# Nanobody design against the Gordonia ribonuclease P protein

A tyrosine on one of the target's helices is the landmark of this site, which also takes in a second helical stretch and nearby loop residues. The target is the protein component of ribonuclease P from Gordonia, and the binder is a 112-residue nanobody (VHH).

Target sequence: MNAQQTSRRLVRGDFGRTIKSGARVGSRDLTIHFLRVGSAWPDAAGVRKDVALVGGPWFGLIVSKAVGNSVVRHTVARRLRAAFAYLCDSVDLGETYVVIRARPSAATASSLELGKQLVQALKKMESR

Starting nanobody: EVQLVESGGGLVQAGGSLRLSCVASGINVNRSILAWYRQPPGNERDWVATIFMGETKYADSVKGRFTVSRDNAKNTLYLQMNSLEPEDTATYYCWDELTKIWGQGTLVTVSS

Predicted starting complex, target first:
Amino acid sequence: MNAQQTSRRLVRGDFGRTIKSGARVGSRDLTIHFLRVGSAWPDAAGVRKDVALVGGPWFGLIVSKAVGNSVVRHTVARRLRAAFAYLCDSVDLGETYVVIRARPSAATASSLELGKQLVQALKKMESR
Amino acid sequence: EVQLVESGGGLVQAGGSLRLSCVASGINVNRSILAWYRQPPGNERDWVATIFMGETKYADSVKGRFTVSRDNAKNTLYLQMNSLEPEDTATYYCWDELTKIWGQGTLVTVSS
Repeated sequence: MNAQQTSRRLVRGDFGRTIKSGARVGSRDLTIHFLRVGSAWPDAAGVRKDVALVGGPWFGLIVSKAVGNSVVRHTVARRLRAAFAYLCDSVDLGETYVVIRARPSAATASSLELGKQLVQALKKMESR
Repeated sequence: EVQLVESGGGLVQAGGSLRLSCVASGINVNRSILAWYRQPPGNERDWVATIFMGETKYADSVKGRFTVSRDNAKNTLYLQMNSLEPEDTATYYCWDELTKIWGQGTLVTVSS
């Protein structure tokens, strides 16, 4: 099996831009933001000098204390990373920033439930 | 490109056992949401089981009789079917949740 696409973690500034300007898709346990990078980035005057603009996709998680204690938050984060890796194995996301915010209900969601929600969110975004 | 190829179907007596295989390419079975479905003659495809990471789920009609497993080295998904009943007669498909790719199917016929 060859992994042809790898993801990189978002830096702090890219989180804000993705949340503010990206397409937002909600599910039962997640809020997901997708922001595609254009050739003129971050705006029309930009020359793509953001540190995260080498390849793509770029991925960030928001798992707040509202989700649970540190053990619960680490568990949710691991499940979401696995789900995102699955997307990257099978779909070319290209130069896209992706931020996944766990709702508090994610604390009781299984890996399968979170994975299906992420897949469904991507399909919903692509149909827009 | 994702491809899924099922095998192992055949004719088996009621009460018997059969193991189906689904060989995958273009995806990694140990990291994918994969499922088994079955289509009885003249009917819609019915969900049988799903696996993701170490988590499995089964349709009520097959719980306790069917088991999903994987061989990561062979990139293969298995369906072990025990205590087969005539109602289990169907074409069995494996399916990838993300790409919505189906295999071509393998026919299981359970005789009385």

The structures are computed, and every statement about binding is a prediction from a modeled interface rather than a measurement. Residues are numbered sequentially along each chain, not by an antibody scheme. Each variant is made from the baseline, the best design so far, and compared with it.

## 1. S32->R and E55->N

In the starting nanobody, S32 of CDR1 rests against that tyrosine, target Y86. E55 of CDR2 lies against target S110 and hydrogen bonds to it and to the backbone of S111 and L112. Together the substitutions give a large predicted loss. The variant has no reliable bound model, and this result alone cannot separate the added bulk at 32 from the shorter, neutral side chain at 55.

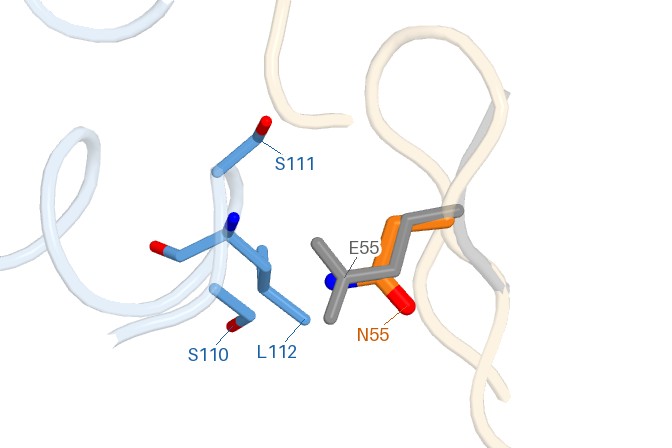
E55->N beside target S110, S111 and L112, with the old side chain in gray, the new one in orange and target residues in blue. Throughout, dashed lines are the polar contacts of just the one model drawn; the discussion ignores those that don't recur across predictions.

## 2. E55->N

This variant changes only the CDR2 glutamate that bonds to target S110, S111 and L112. It is predicted to impair binding severely, so the loss does not require R32. No new contacts can be assigned. Target S111 and L112 begin a helix, where exposed backbone NH groups typically welcome a carboxylate, and asparagine probably lacks the charge or reach to serve there.

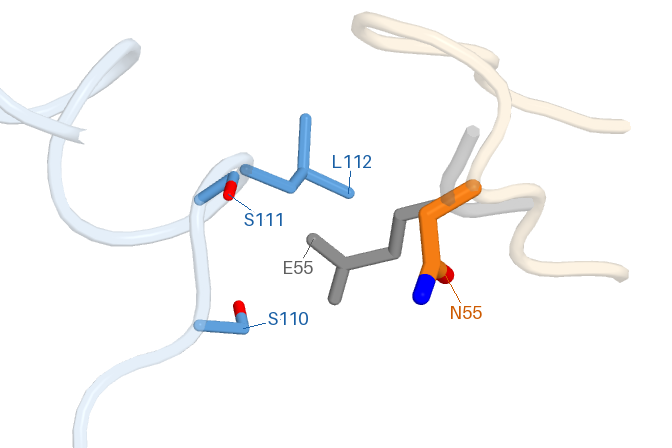
E55->N with target S110, S111 and L112.

## 3. T50->N and E97->D

Binder T50 in CDR2 touches target L112, while E97 in CDR3 lies along target K116 and V119. The result is a large predicted loss, with the nanobody's placement left uncertain. Both substitutions remove nonpolar surface next to hydrophobic target residues, which may explain it, but neither is tested separately.

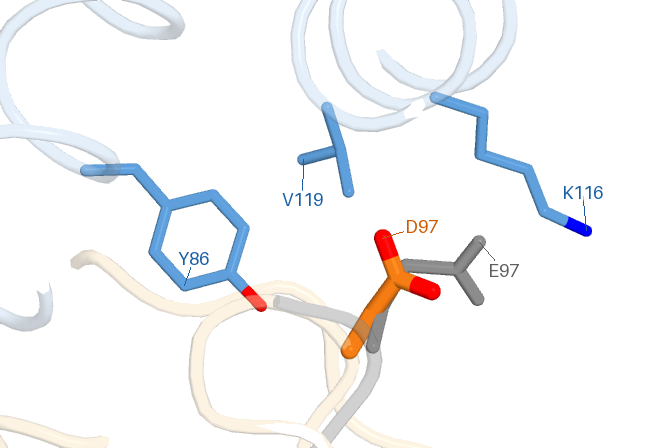
E97->D near target Y86, K116 and V119.

## 4. R31->T

R31 in the binder's CDR1 forms a salt bridge with target D89. Threonine here is predicted to impair binding greatly, and no dependable complex emerges. A short, neutral side chain cannot make that ion pair, which is the likely cost.

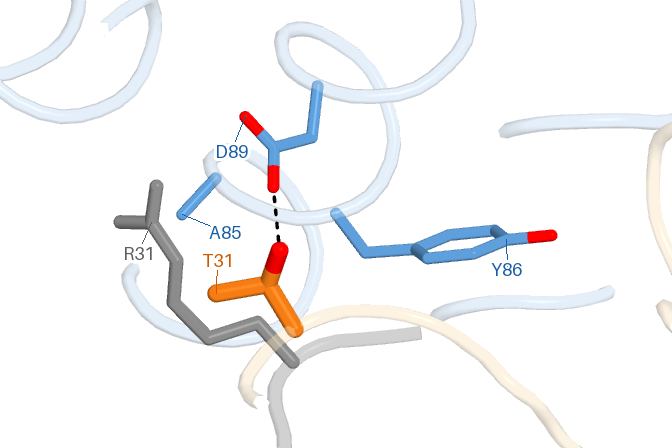
R31->T alongside target A85, Y86 and D89.

## 5. L98->R

Binder L98 in CDR3 nestles among target Y86, L87, S90, V91 and V119, and its backbone hydrogen bonds to Y86 and K123. A large predicted loss follows the substitution. The arginine's contacts are unresolved, but a long, charged side chain plausibly suits neither this mostly nonpolar patch nor the positive K123 beside it.

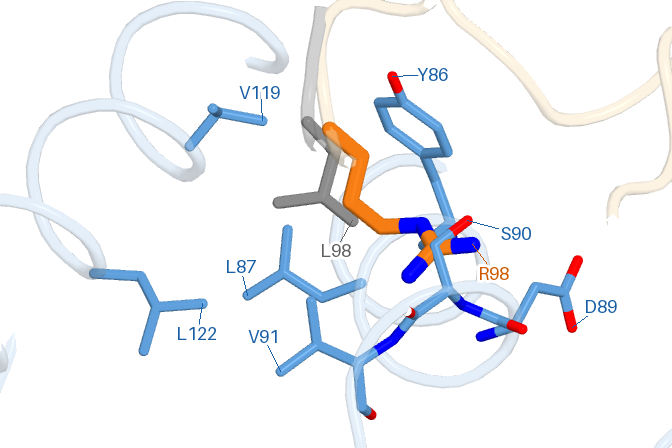
L98->R among target Y86, L87, S90, V91 and V119.

## 6. E55->Q

Glutamine replaces the binder glutamate that bonds to target S110 and the backbone of S111 and L112. The predicted loss is large, and the binding orientation is uncertain. Glutamine keeps glutamate's length, so reach alone does not explain the asparagine result. Both amides lack the negative charge, which appears to be what this helix end favors.

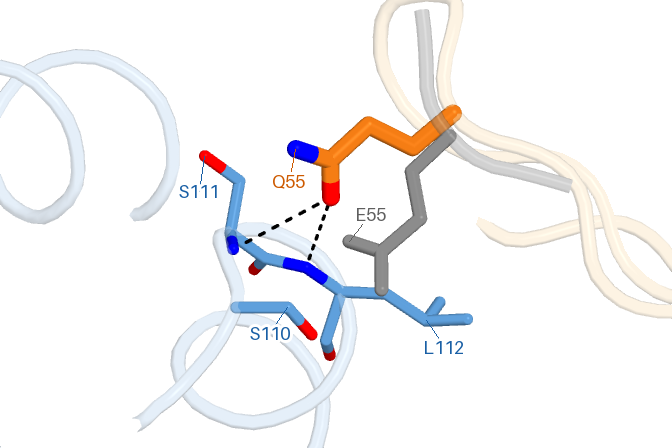
E55->Q next to target S110, S111 and L112.

## 7. S32->N

The small CDR1 residue S32 sits against target Y86. Asparagine is predicted to impair binding, clearly but less severely than the preceding substitutions. There may be little room for a larger side chain here, although without a trustworthy complex that remains a guess.

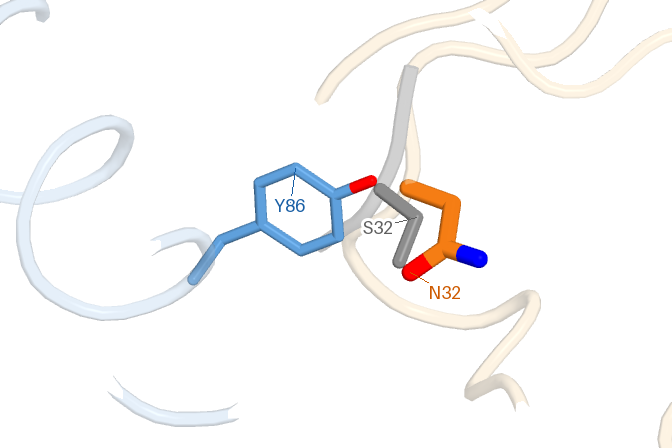
S32->N beside target Y86.

## 8. I33->L

Binder I33 in CDR1 spans both helical stretches, touching target Y86, L112, G115 and K116, with a backbone hydrogen bond to Y86. Its isomer leucine brings a large predicted loss and cannot be placed with confidence. Size and hydrophobicity hardly change, so the position seems sensitive to where the side chain branches.

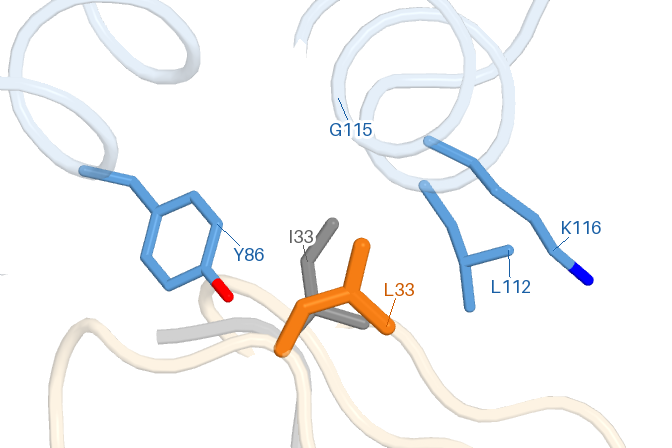
I33->L with target Y86, L112, G115 and K116.

## 9. L98->D and K100->D

In CDR3, L98 covers the patch around target L87, V91 and V119, while K100 only grazes target K123. The paired aspartates are predicted to impair binding heavily, and the model settles on no clear arrangement. Putting a carboxylate on the nonpolar patch is a plausible cause, though a contribution from position 100 cannot be excluded.

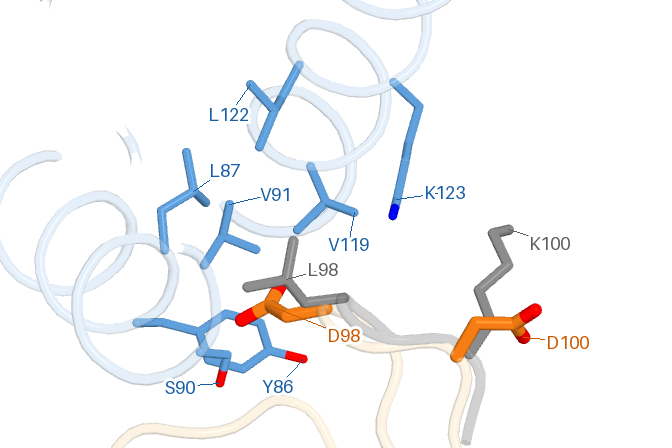
L98->D and K100->D near target Y86, L87, V91, V119 and K123.

## 10. F52->M

The ring of binder F52, in CDR2, leans on target S111 and L112. With methionine there is a large predicted loss, and no reliable contacts can be read. Nonpolar character alone seems insufficient, perhaps because a flexible chain cannot reproduce the broad, rigid face of a ring.

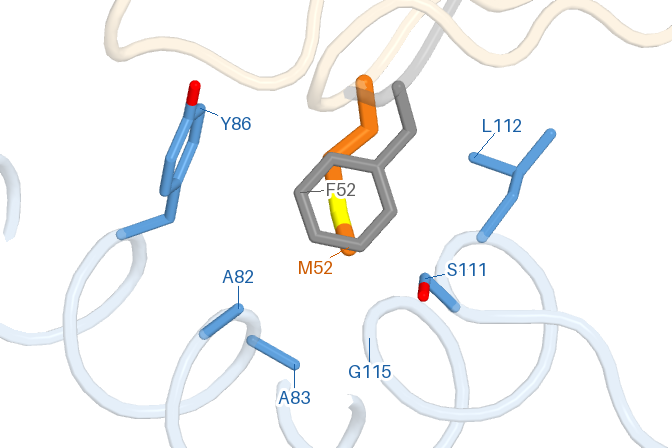
F52->M among target A82, A83, Y86, S111, L112 and G115.

## 11. L98->M

This substitution replaces the CDR3 leucine that contacts target Y86, L87, S90, V91 and V119. Predicted binding is essentially unchanged, and the baseline keeps leucine. M98 touches the same residues and retains the backbone hydrogen bonds to target Y86 and K123. The patch apparently accepts more than one shape of medium-sized nonpolar side chain.

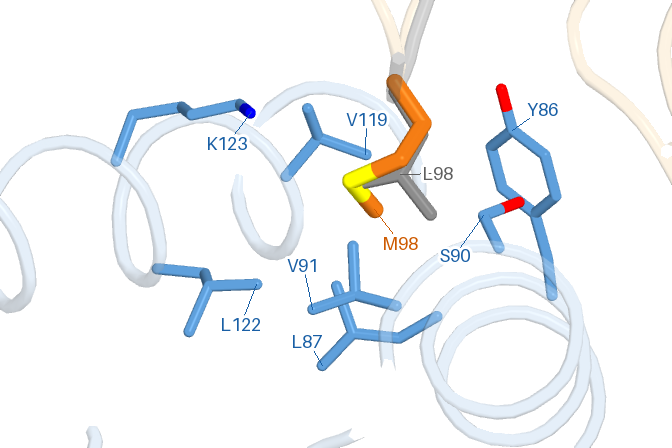
L98->M with target Y86, L87, S90, V91, V119 and K123.

## 12. I33->T

Threonine takes the place of the CDR1 isoleucine lying against target Y86, L112, G115 and K116. It is predicted to impair binding sharply, leaving the complex poorly defined. Threonine keeps the beta branch but is smaller and polar. Taken with the leucine variant, this suggests that position 33 needs both isoleucine's shape and its nonpolar bulk.

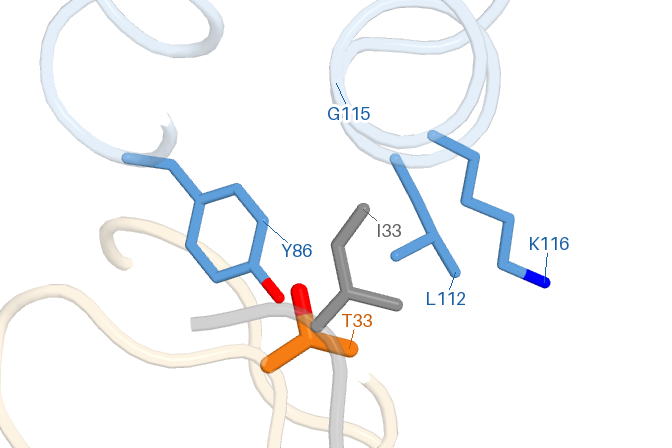
I33->T beside target Y86, L112, G115 and K116.

## 13. F52->N

Binder F52, in contact with target S111 and L112, becomes asparagine. The variant shows a large predicted loss and has no credible bound geometry. A small polar amide probably leaves uncovered much of the surface that the ring buries.

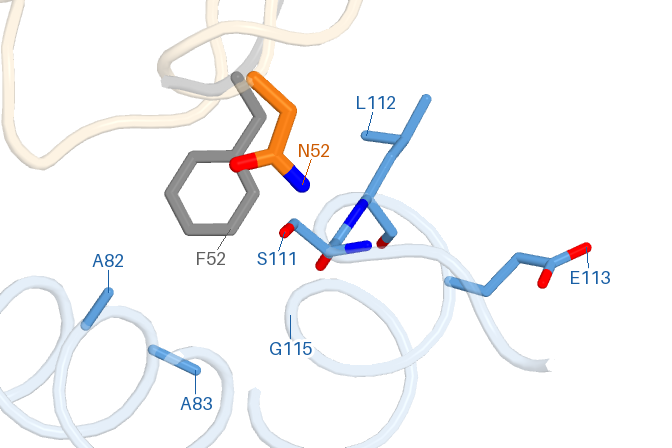
F52->N near target A82, A83, S111, L112 and G115.

## 14. I33->F and E97->D

Binder I33 touches target Y86, L112, G115 and K116, and binder E97 meets K116 and V119. This combination is predicted to impair binding greatly, and its contacts cannot be established. An aromatic ring may crowd the closely fitted position 33. However, E97->D also appears in variant 3, another large predicted loss, so either substitution could be responsible.

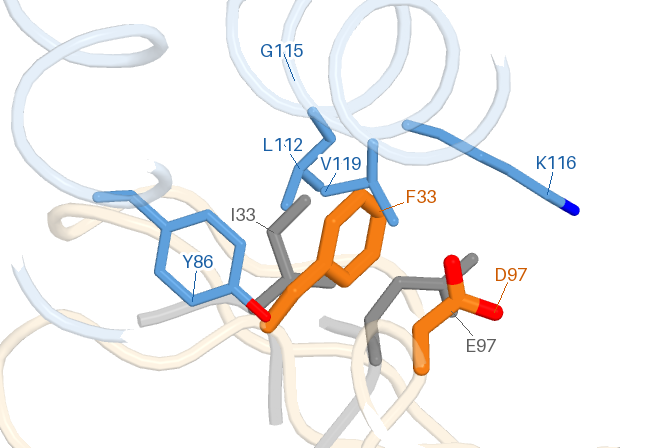
I33->F and E97->D with target Y86, L112, G115, K116 and V119.

## 15. R31->Y

Tyrosine replaces the CDR1 arginine that pairs with target D89. A large predicted loss results, with no well-supported position for the nanobody. Since small threonine and bulky tyrosine fare alike, the missing positive charge is a likelier explanation than size.

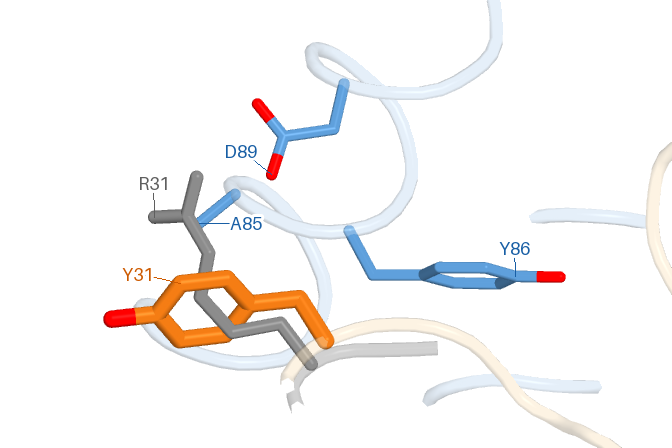
R31->Y next to target A85, Y86 and D89.

## 16. F52->D

Here the CDR2 phenylalanine resting on target S111 and L112 gives way to aspartate. The substitution is predicted to impair binding severely, and the interface cannot be modeled dependably. Nonpolar, polar and charged replacements all fall short at 52, which points to the loss of the ring as their shared problem.

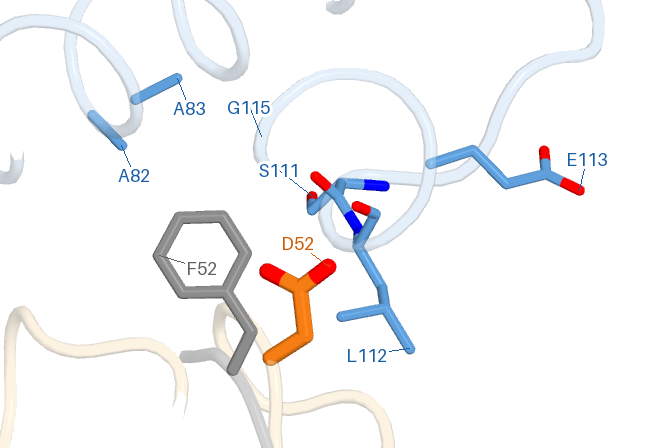
F52->D among target A82, A83, S111, L112, E113 and G115.

## 17. R31->K

Lysine replaces the CDR1 arginine that forms the salt bridge to target D89. The outcome is a large predicted gain, and this variant becomes the baseline.

K31 keeps the salt bridge, also lies against D89, and makes a backbone hydrogen bond to target S90. The nanobody shifts on the target as well. Binder N30 gains a backbone hydrogen bond to target Y86, F52 now touches Y86, and I33 reaches target V119. In exchange, S32 and I33 lose their contacts with Y86, including the I33 backbone hydrogen bond.

Unlike threonine and tyrosine, lysine preserves the positive charge, and its smaller head group may let CDR1 settle more favorably. The predicted gain probably reflects this whole rearrangement as well as the local ion pair.

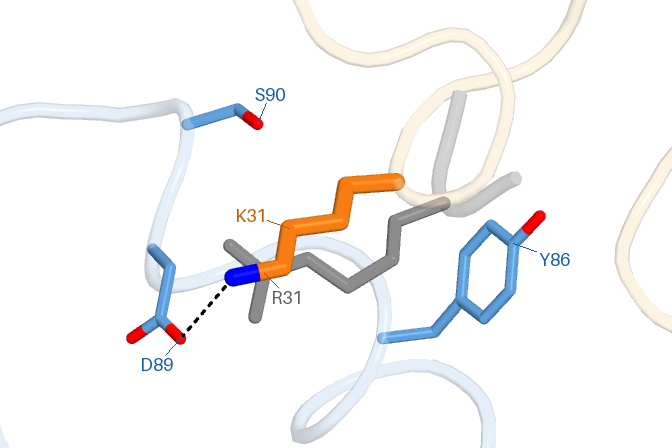
R31->K with target Y86, D89 and S90.

## 18. E97->L and L98->I

In the shifted baseline, binder E97 only brushes target V119, and its CDR3 neighbor L98 contacts target S90, V91 and V119. The pair of substitutions is predicted to improve binding, and both join K31 in the baseline.

L97 lies against target K116 and V119, while I98 keeps S90 and V119 but gives up V91. In CDR2, E55 recovers the hydrogen bond to the target S111 backbone seen in the starting design. Leucine plausibly suits the valine and the lysine's hydrocarbon stem better than glutamate does, but no variant isolates either substitution, so the credit belongs to the pair.

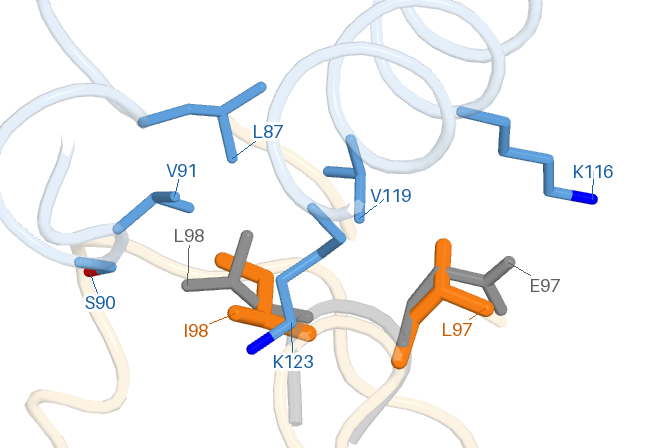
E97->L and L98->I near target L87, S90, V91, K116, V119 and K123.

## 19. N30->S and L97->V

Binder N30 in CDR1 makes a backbone hydrogen bond to target Y86, and L97 in CDR3 covers target K116 and V119. Changing both produces a large predicted loss, so the baseline stands. No convincing complex is available to show why. Valine may be too short to reach its partners, and serine could alter the shape of CDR1 even though it offers the same backbone atoms. The two effects cannot be separated.

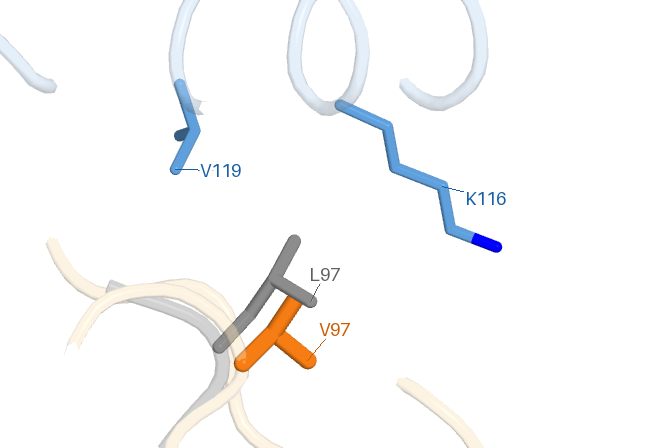
L97->V beside target K116 and V119.

## The final design

The best design is variant 18, which carries R31->K, E97->L and L98->I. It represents a large predicted gain over the starting nanobody, and its interface is modeled with confidence.

Final sequence: EVQLVESGGGLVQAGGSLRLSCVASGINVNKSILAWYRQPPGNERDWVATIFMGETKYADSVKGRFTVSRDNAKNTLYLQMNSLEPEDTATYYCWDLITKIWGQGTLVTVSS

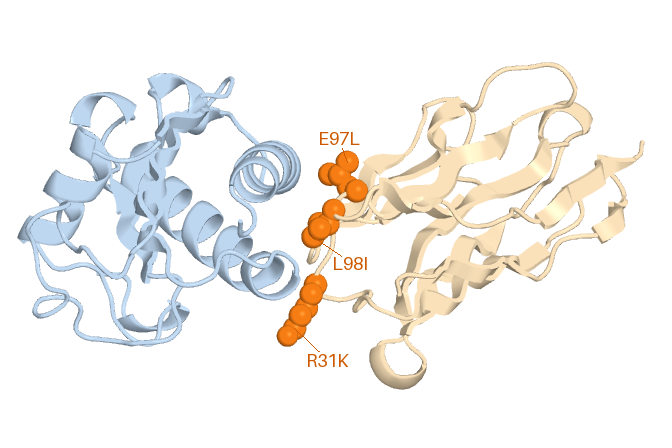
The whole final complex, with the target in pale blue, the binder in pale orange and the side chains that differ from the start as orange spheres.

## What this target wants from a binder

The predictions favor a nonpolar center held between charged anchors, with target Y86 well surrounded. In the final model, binder F52 and M53 lie against that tyrosine, while the N30 backbone and framework R70 hydrogen bond to it.

At the center, the preferred residues are phenylalanine at binder position 52, bridging target A83, Y86 and L87 to S111, L112 and G115, and isoleucine at 33, against target G115, K116 and V119. Binder T50 and K57 help cover target L112, though their individual contributions are untested.

The favored anchors are a positive charge at 31 facing target D89, with lysine well ahead of arginine, and glutamate at 55 facing target S110 and the start of the adjoining helix. In CDR3, the predictions favor medium-sized nonpolar side chains around target V119, with L97 and I98 the best pairing tried.

The substitutions to avoid, by these predictions, are those that neutralize either anchor, remove the ring at 52, reshape 33 or put a charge at 98. Enlarging S32 also looks unfavorable. Most of these preferences come from the starting orientation and are not retested after the shift. Chemical similarity alone is a poor guide here: I33->L and E55->Q give large predicted losses, while the equally conservative R31->K gives a large predicted gain.